# Redesigning a minibinder for a Campylobacter serine hydrolase

Target, a Campylobacter serine hydrolase: MQKCVYIVHGYDASPKKHWFPWLKSEIEKSGARAEILAMPTPAHPRLDEWLKTLRESVKFEGEVYLVGHSLGCPTILNFLQSSAASGAVEGVVLVSGLAKPLSDPQFKILDEFMDKGFDFERIKAAAKRRAVVAAKDDYIVPFSFSCELAGQIDAKFYEVQKGGHFLDRDGFTKLDLVYEILEKMMKLKG

Starting minibinder: MRRFSRRTRHMIEFHRDQLELLRELLRDFESSPDAGSPDTQQRIREIREHIALTAAQLRRLLAAQ

Predicted structure:
């Protein structure tokens, strides 16, 4: 069965940022497919456009895995509840994930991705395996928001002591933990 | 020498990068074949507002030192 991983970047990011190219390369070395999706107008994100991109790009052919970073996480949650049949997604990994708006006014433009709430039972039904990765010292998305999300979707919760927001400017051009989680979900030989 | 927290340093760098990208995006919409359409004009207004807010926030962060 073919395995395909779709990587969804966050606010003001791109397929070339952070650990995404490294993760794609590792997945492809293992024999699976990976695509890093380019979200439209990432500096001025709109939920309807980001969802449209997922609907057009994600092919339910074989085993489907989704990886989100930051704003990419609630984008995936919206996609799962609106566009994925029960059991359609083999696994999701949500890095610095959140399911509720950030309070800082600077992030108000992101509220629409999260402020209508989520049908967590439908999300759990759509994705068979669920993981949340968060750093205790995340200075953008509070650690407690990711912890709360993990509880809401009954996900395995992976805590990192020092990771910040997992950005390349903080040295994160690789993120071994995410690949290890995916490898376990996909049962890849490592 | 300025001393900013890791979050403040991140937000300053983020807003600078974001302004560059938003201005580029604005130019793309203004030069598109459908720039005169109501939908495109609404997007242009939204992007201009976003630029103004981002620039104001950057000024506040730099002034707070």
């Amino acid at each position: 069965m073919q395995k395909c991983v779709y990587i969804v970047h966050g606010y003001d990011a791109s397929p070339k940022k952070h650990w995404f190219p490294w993760l794609k390369s590792e997945i492809e070395k293992s024999g699976a497919r990976a695509e890093i999706l380019a979200m439209p107008t990432p500096a001025h994100p709109r939920l309807d456009e980001w969802l449209k991109t997922l609907r057009e790009s994600v092919k339910f052919e074989g085993e489907v895995y989704l990886v989100g970073h930051s704003l990419g996480c609630p984008t995936i949650l919206n996609f799962l509840q609106s566009s994925a049949a029960s059991g359609a997604v083999e696994g999701v990994v949500l890095v610095s994930g959140l399911a509720k708006p950030l309070s800082d006014p600077q992030f108000k433009i992101l509220d629409e991705f999260m402020d209508k709430g989520f049908d967590f039972e439908r999300i759990k039904a759509a994705a068979k395996r669920r993981a949340v990765v968060a750093a205790k010292d995340d200075y953008i998305v509070p650690f407690s928001f990711s912890c709360e999300l993990a509880g809401q979707i009954d996900a395995k919760f992976y805590e990192v002591q020092k990771g910040g927001h997992f950005l390349d400017r903080d040295g994160f051009t690789k993120l071994d933990l995410v690949y290890e989680i995916l490898e376990k979900m996909m049962k890849l030989k490592g | 020498m300025r001393r900013f927290s890791r979050r403040t340093r991140h937000m300053i760098e983020f807003h600078r990068d974001q302004l560059e990208l938003l201005r580029e995006l604005l130019r793309d919409f203004e030069s598109s074949p459908d720039a005169g359409s109501p939908d495109t004009q609404q997007r242009i207004r939204e992007i201009r507002e976003h630029i103004a807010l981002t620039a104001a926030q950057l000024r506040r962060l730099l002034a707070a030192q």

All structures and effects on binding described here were computed, not measured.

## 1. R43M and Q57A

The first variant, R43M with Q57A, was a poorer predicted binder than the starting design. On the binder's second helix, Arg43 had formed a salt bridge with target Glu49, despite lying near the like charge of target Arg46, and Gln57 had rested against target Gln106. Methionine cannot pair charges and alanine has little reach, but no reliable pose emerged to show which mattered.

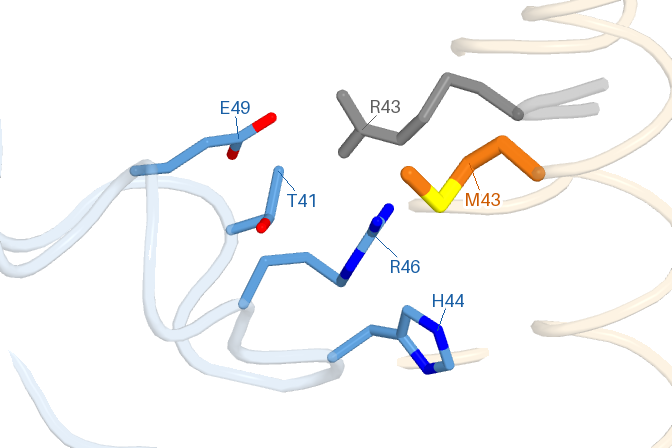
R43M near target His44, Arg46 and Glu49, with the old side chain gray, the new one orange and target residues blue. These views use one predicted model apiece and draw its polar contacts as dashes; the discussion ignores those that don't recur across predictions.

## 2. H10W

H10W gave a far better predicted binder and became the current lead. His10, on the binder's first helix, had touched target Tyr139, Ile140 and Arg169, hydrogen bonding to the last. Tryptophan gave up that bond but kept all three neighbors and also reached target Phe107 and Leu167. In this pose, the larger ring probably covered the mostly hydrophobic patch more fully.

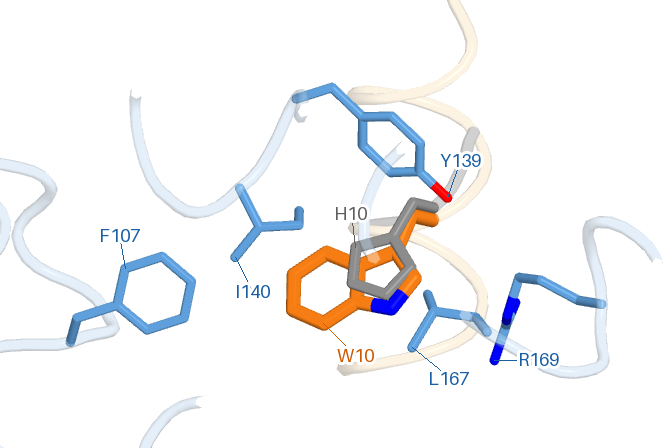
H10W among target Phe107, Tyr139, Ile140, Leu167 and Arg169.

## 3. R6M and M11P

Combining R6M and M11P made a far poorer predicted binder than the current lead. The binder's Arg6 had held target Asp137 through a salt bridge and a backbone hydrogen bond, while Met11 had lain against target Gln106 and Phe107. The variant could not be placed with confidence. Losing the charge and putting a proline inside the first helix were both plausible causes.

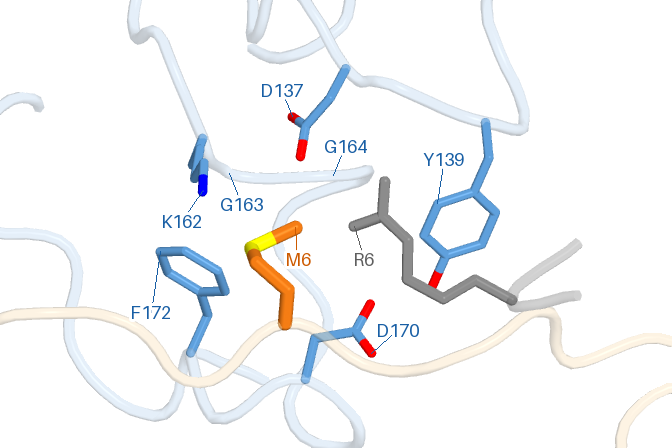
R6M beside target Asp137 and Tyr139, with the variant overlaid on the earlier pose.

## 4. R7E

With R7E, the design was a far poorer predicted binder. The binder's Arg7 had paired with target Asp104 and hydrogen bonded to the backbone of target Tyr139. Glutamate kept only the packing against Tyr139. It likely suffered both from being unable to donate that hydrogen bond and from bringing negative charge to an acidic region.

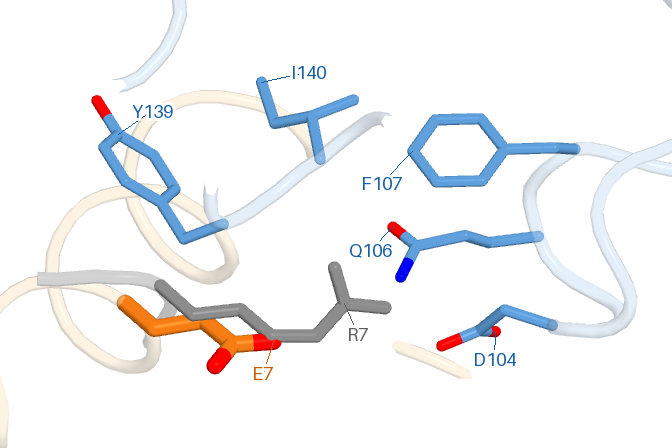
R7E near target Asp104 and Tyr139.

## 5. R6L

R6L alone yielded a poorer predicted binder. Leucine still leaned on target Tyr139, but the salt bridge and backbone hydrogen bond to target Asp137 were gone. Hydrophobic contact apparently could not replace arginine's polar grip on this loop.

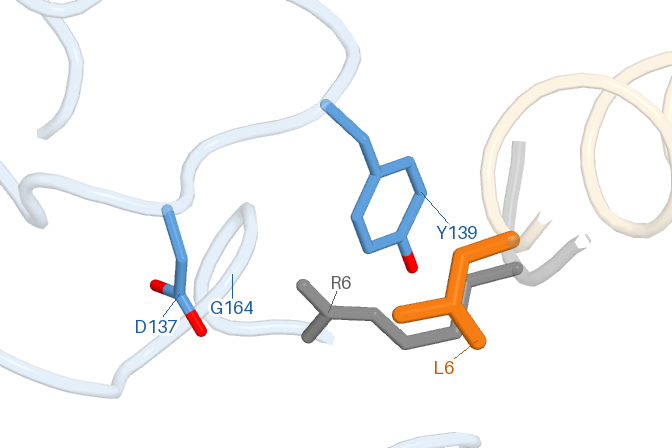
R6L next to target Asp137, Tyr139 and Gly164.

## 6. W10L and E13Y

The variant carrying W10L and E13Y was a poorer predicted binder. Of tryptophan's partners on the target, leucine retained only Tyr139. The binder's Glu13 had formed a salt bridge with target Arg169, which tyrosine merely grazed, and binder Arg6 lost its contacts as well. Either change could have loosened the first helix.

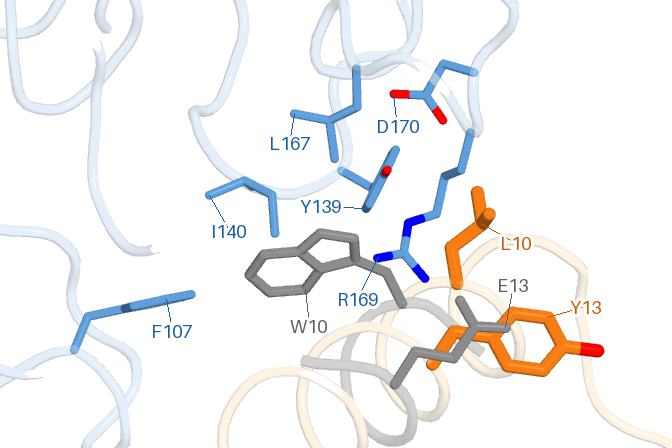
W10L and E13Y near target Phe107, Tyr139, Ile140 and Arg169.

## 7. M11W and E13Q

M11W together with E13Q also produced a poorer predicted binder. Trp11 kept methionine's contacts with target Gln106 and Phe107 and added Ile140. Neutral Gln13, however, hardly reached target Arg169, and binder Arg6 again let go of the target. The lost salt bridges may have outweighed the extra packing, or the bulky ring may have nudged the helix.

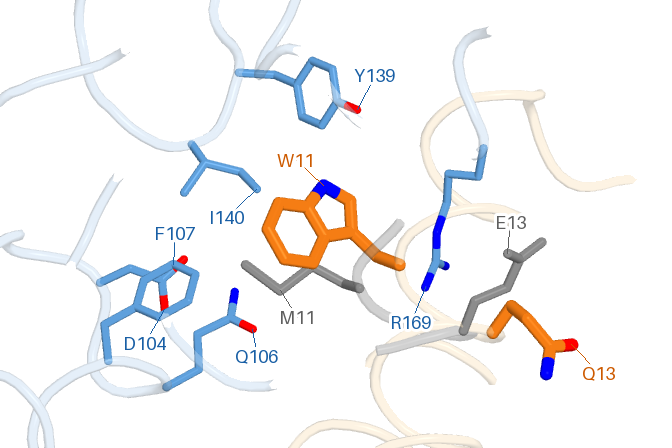
M11W and E13Q near target Gln106, Phe107, Ile140 and Arg169.

## 8. E13D and L22Y

A far poorer predicted binder came from E13D and L22Y. Aspartate preserved the charge facing target Arg169 but shortened the reach, and tyrosine added bulk where binder Leu22 had met target Ala43. Without a trustworthy pose, both explanations remained guesses.

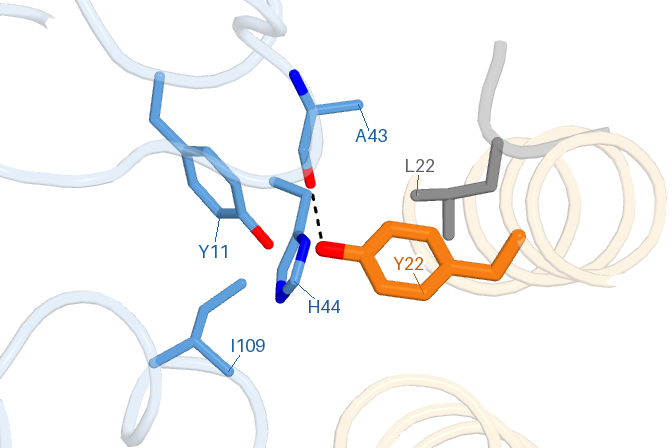
L22Y near target Tyr11, Ala43, His44 and Ile109.

## 9. E13L and Q18D

Pairing E13L with Q18D likewise gave a far poorer predicted binder. Leucine removed the partner charge for target Arg169. The binder's Gln18 had hydrogen bonded to target Tyr11, Asp12 and the backbone of Ala43, and an aspartate there might have been repelled by Asp12. No dependable pose was available to check this.

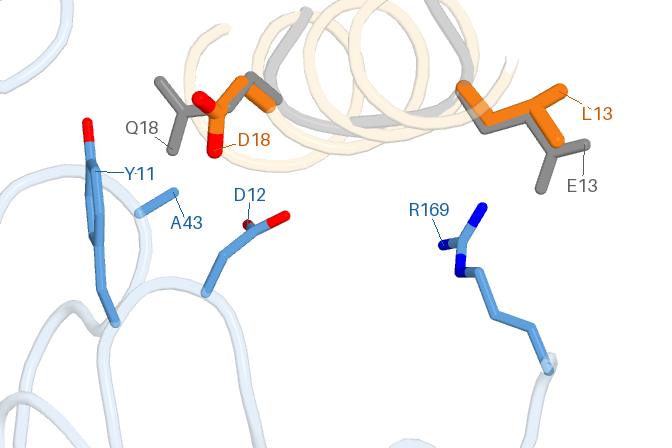
Q18D and E13L near target Tyr11, Asp12, Ala43 and Arg169, with the variant superimposed on the earlier pose.

## 10. R7N

R7N left the design a far poorer predicted binder. Asparagine only brushed target Tyr139 and made neither of arginine's polar contacts, while binder Arg6 also disengaged. Since a neutral residue fared badly too, charge repulsion was probably not the whole story at position 7; arginine's length and hydrogen bonding seemed to count.

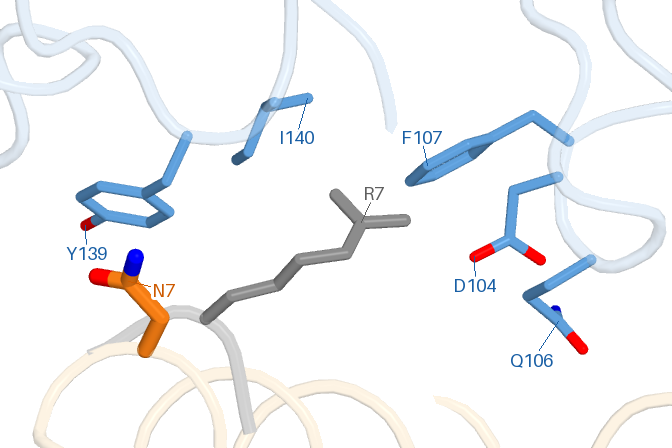
R7N in the vicinity of target Asp104 and Tyr139.

## 11. R6K and W10H

R6K plus W10H was a far poorer predicted binder than the current lead. Although positively charged, Lys6 missed target Asp137 and only touched Tyr139. His10 kept target Tyr139, Ile140 and Arg169 but lost Phe107 and Leu167. Both changes thinned the interface, and their shares could not be separated.

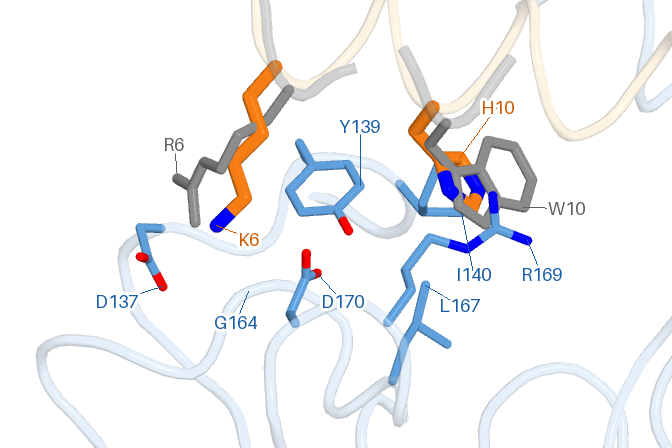
W10H and R6K near target Asp137, Tyr139, Ile140, Leu167 and Arg169.

## 12. W10H and R16L

Joining W10H with R16L made another far poorer predicted binder. His10 now touched only target Arg169, whereas binder position 16 had no stable target contact before or after. The smaller ring was the likelier cause, though an indirect effect of Leu16 was not excluded.

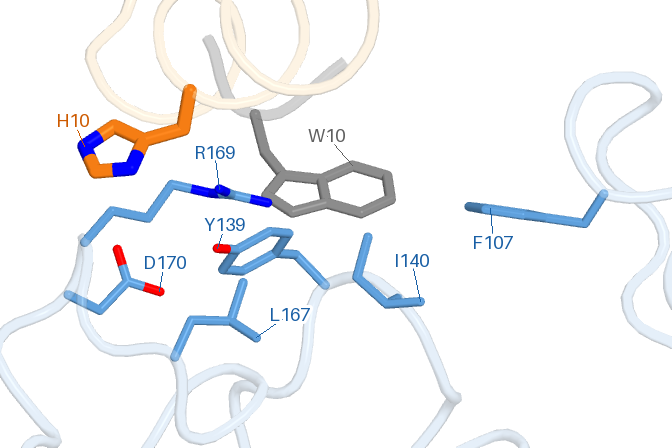
W10H facing target Phe107, Tyr139, Ile140, Leu167 and Arg169.

## 13. R7Y and R43E

The R7Y and R43E variant was a poorer predicted binder. Tyr7 packed against target Tyr139 and hydrogen bonded to target Asp104, but lacked arginine's salt bridge and backbone bond. Glu43 traded target Glu49 for a salt bridge with target Arg46, which binder Glu46 also engaged. That pairing looked favorable, so suspicion fell on the loss of Arg7, without proof.

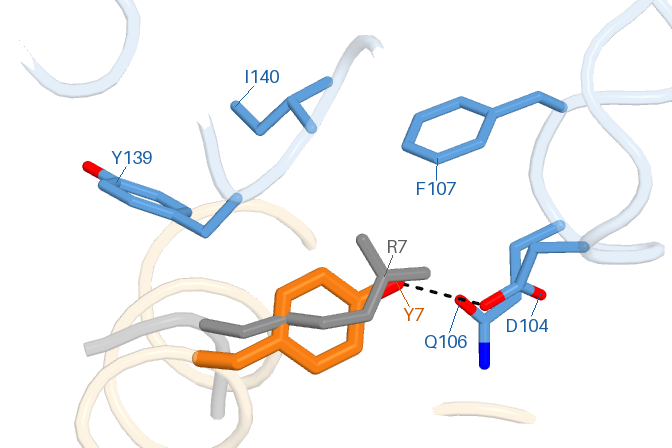
R7Y close to target Asp104 and Tyr139.

## 14. H15T and Q18A

H15T and Q18A gave a better predicted binder, which became the current lead and still carried Trp10. Thr15 added a hydrogen bond to target Gln106, where histidine had only packed. Ala18 surrendered glutamine's hydrogen bonds and scarcely met target Tyr11 and Asp12.

Elsewhere, binder Met11 gained target Tyr139 and Ile140, while binder Arg7 lost its Asp104 salt bridge and bonded to the backbone of target Asp138. The smaller side chains may have let the helix settle differently, though neither was tested alone.

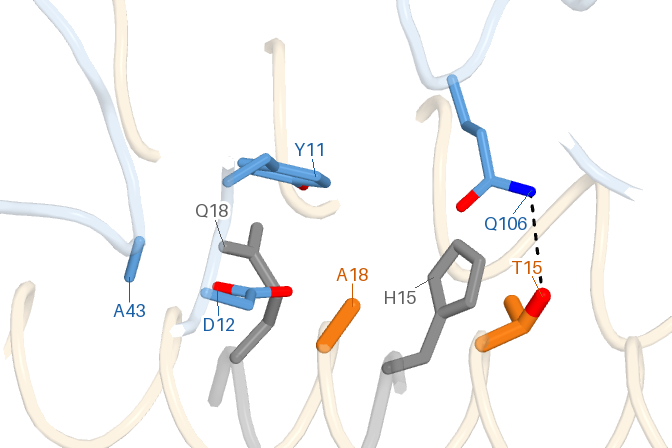
Q18A and H15T near target Tyr11, Asp12, Ala43 and Gln106.

## 15. W10H and L21H

With W10H and L21H, the design was a better predicted binder, and it took over as the current lead. By then, Trp10 had been touching only target Tyr139 and Gly164, so there was apparently less to lose than before. His10 packed against target Tyr139 and Arg169 and hydrogen bonded to target Asp170. His21 kept leucine's contact with target Asp12 and added a hydrogen bond to it. Either new bond could have contributed.

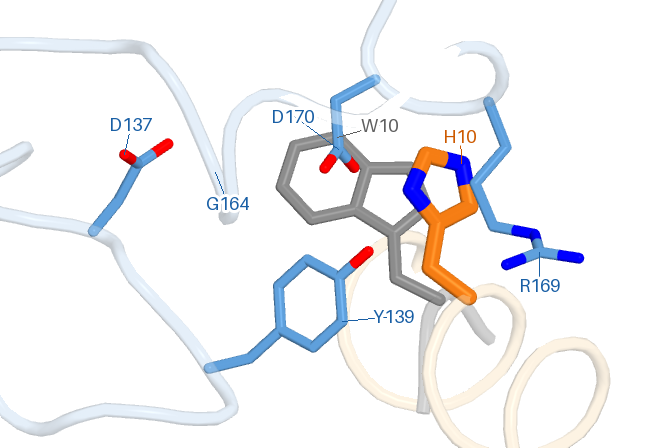
W10H near target Tyr139, Gly164, Arg169 and Asp170.

## The resulting design

The best design overall came from variant 15. It retained H15T, Q18A and L21H, with position 10 back at histidine, and was a far better predicted binder than the start, with a confidently modelled interface.

Final sequence: MRRFSRRTRHMIEFTRDALEHLRELLRDFESSPDAGSPDTQQRIREIREHIALTAAQLRRLLAAQ

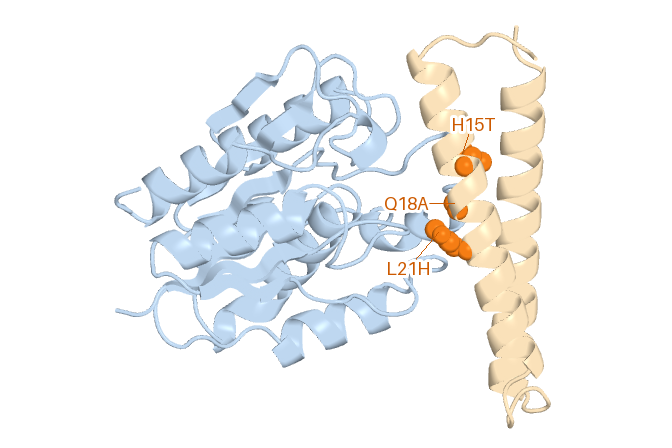
The final complex, with the target pale blue, the binder pale orange and side chains that differ from the start as orange spheres.

## What this target wants

The predictions favored a first helix with charged anchors: binder Arg6 and Arg7 at the target's Asp137 to Tyr139 loop, and binder Glu13, joined in the final model by Asp17, against target Arg169. Between them, binder Met11 and Phe14 covered the hydrophobic patch around target Phe107 and Ile140. Position 10 depended on context, favoring tryptophan when it could span that patch and accepting histidine when it reached target Asp170.

Further along, the favored combination was a small hydrogen bonder at binder position 15 for target Gln106, a small residue at 18, and a donor at 21 for target Asp12. On the second helix, Arg43 and Glu46 paired with target Glu49 and Arg46, His50 bonded to target Tyr11 and His44, and Gln57 to target Asp104.

The predictions disfavored replacing Arg6 and, especially, putting a short or acidic residue at position 7. Variants that replaced Glu13, put proline at 11, aspartate at 18 or tyrosine at 22 also fared worse, although each carried a second change.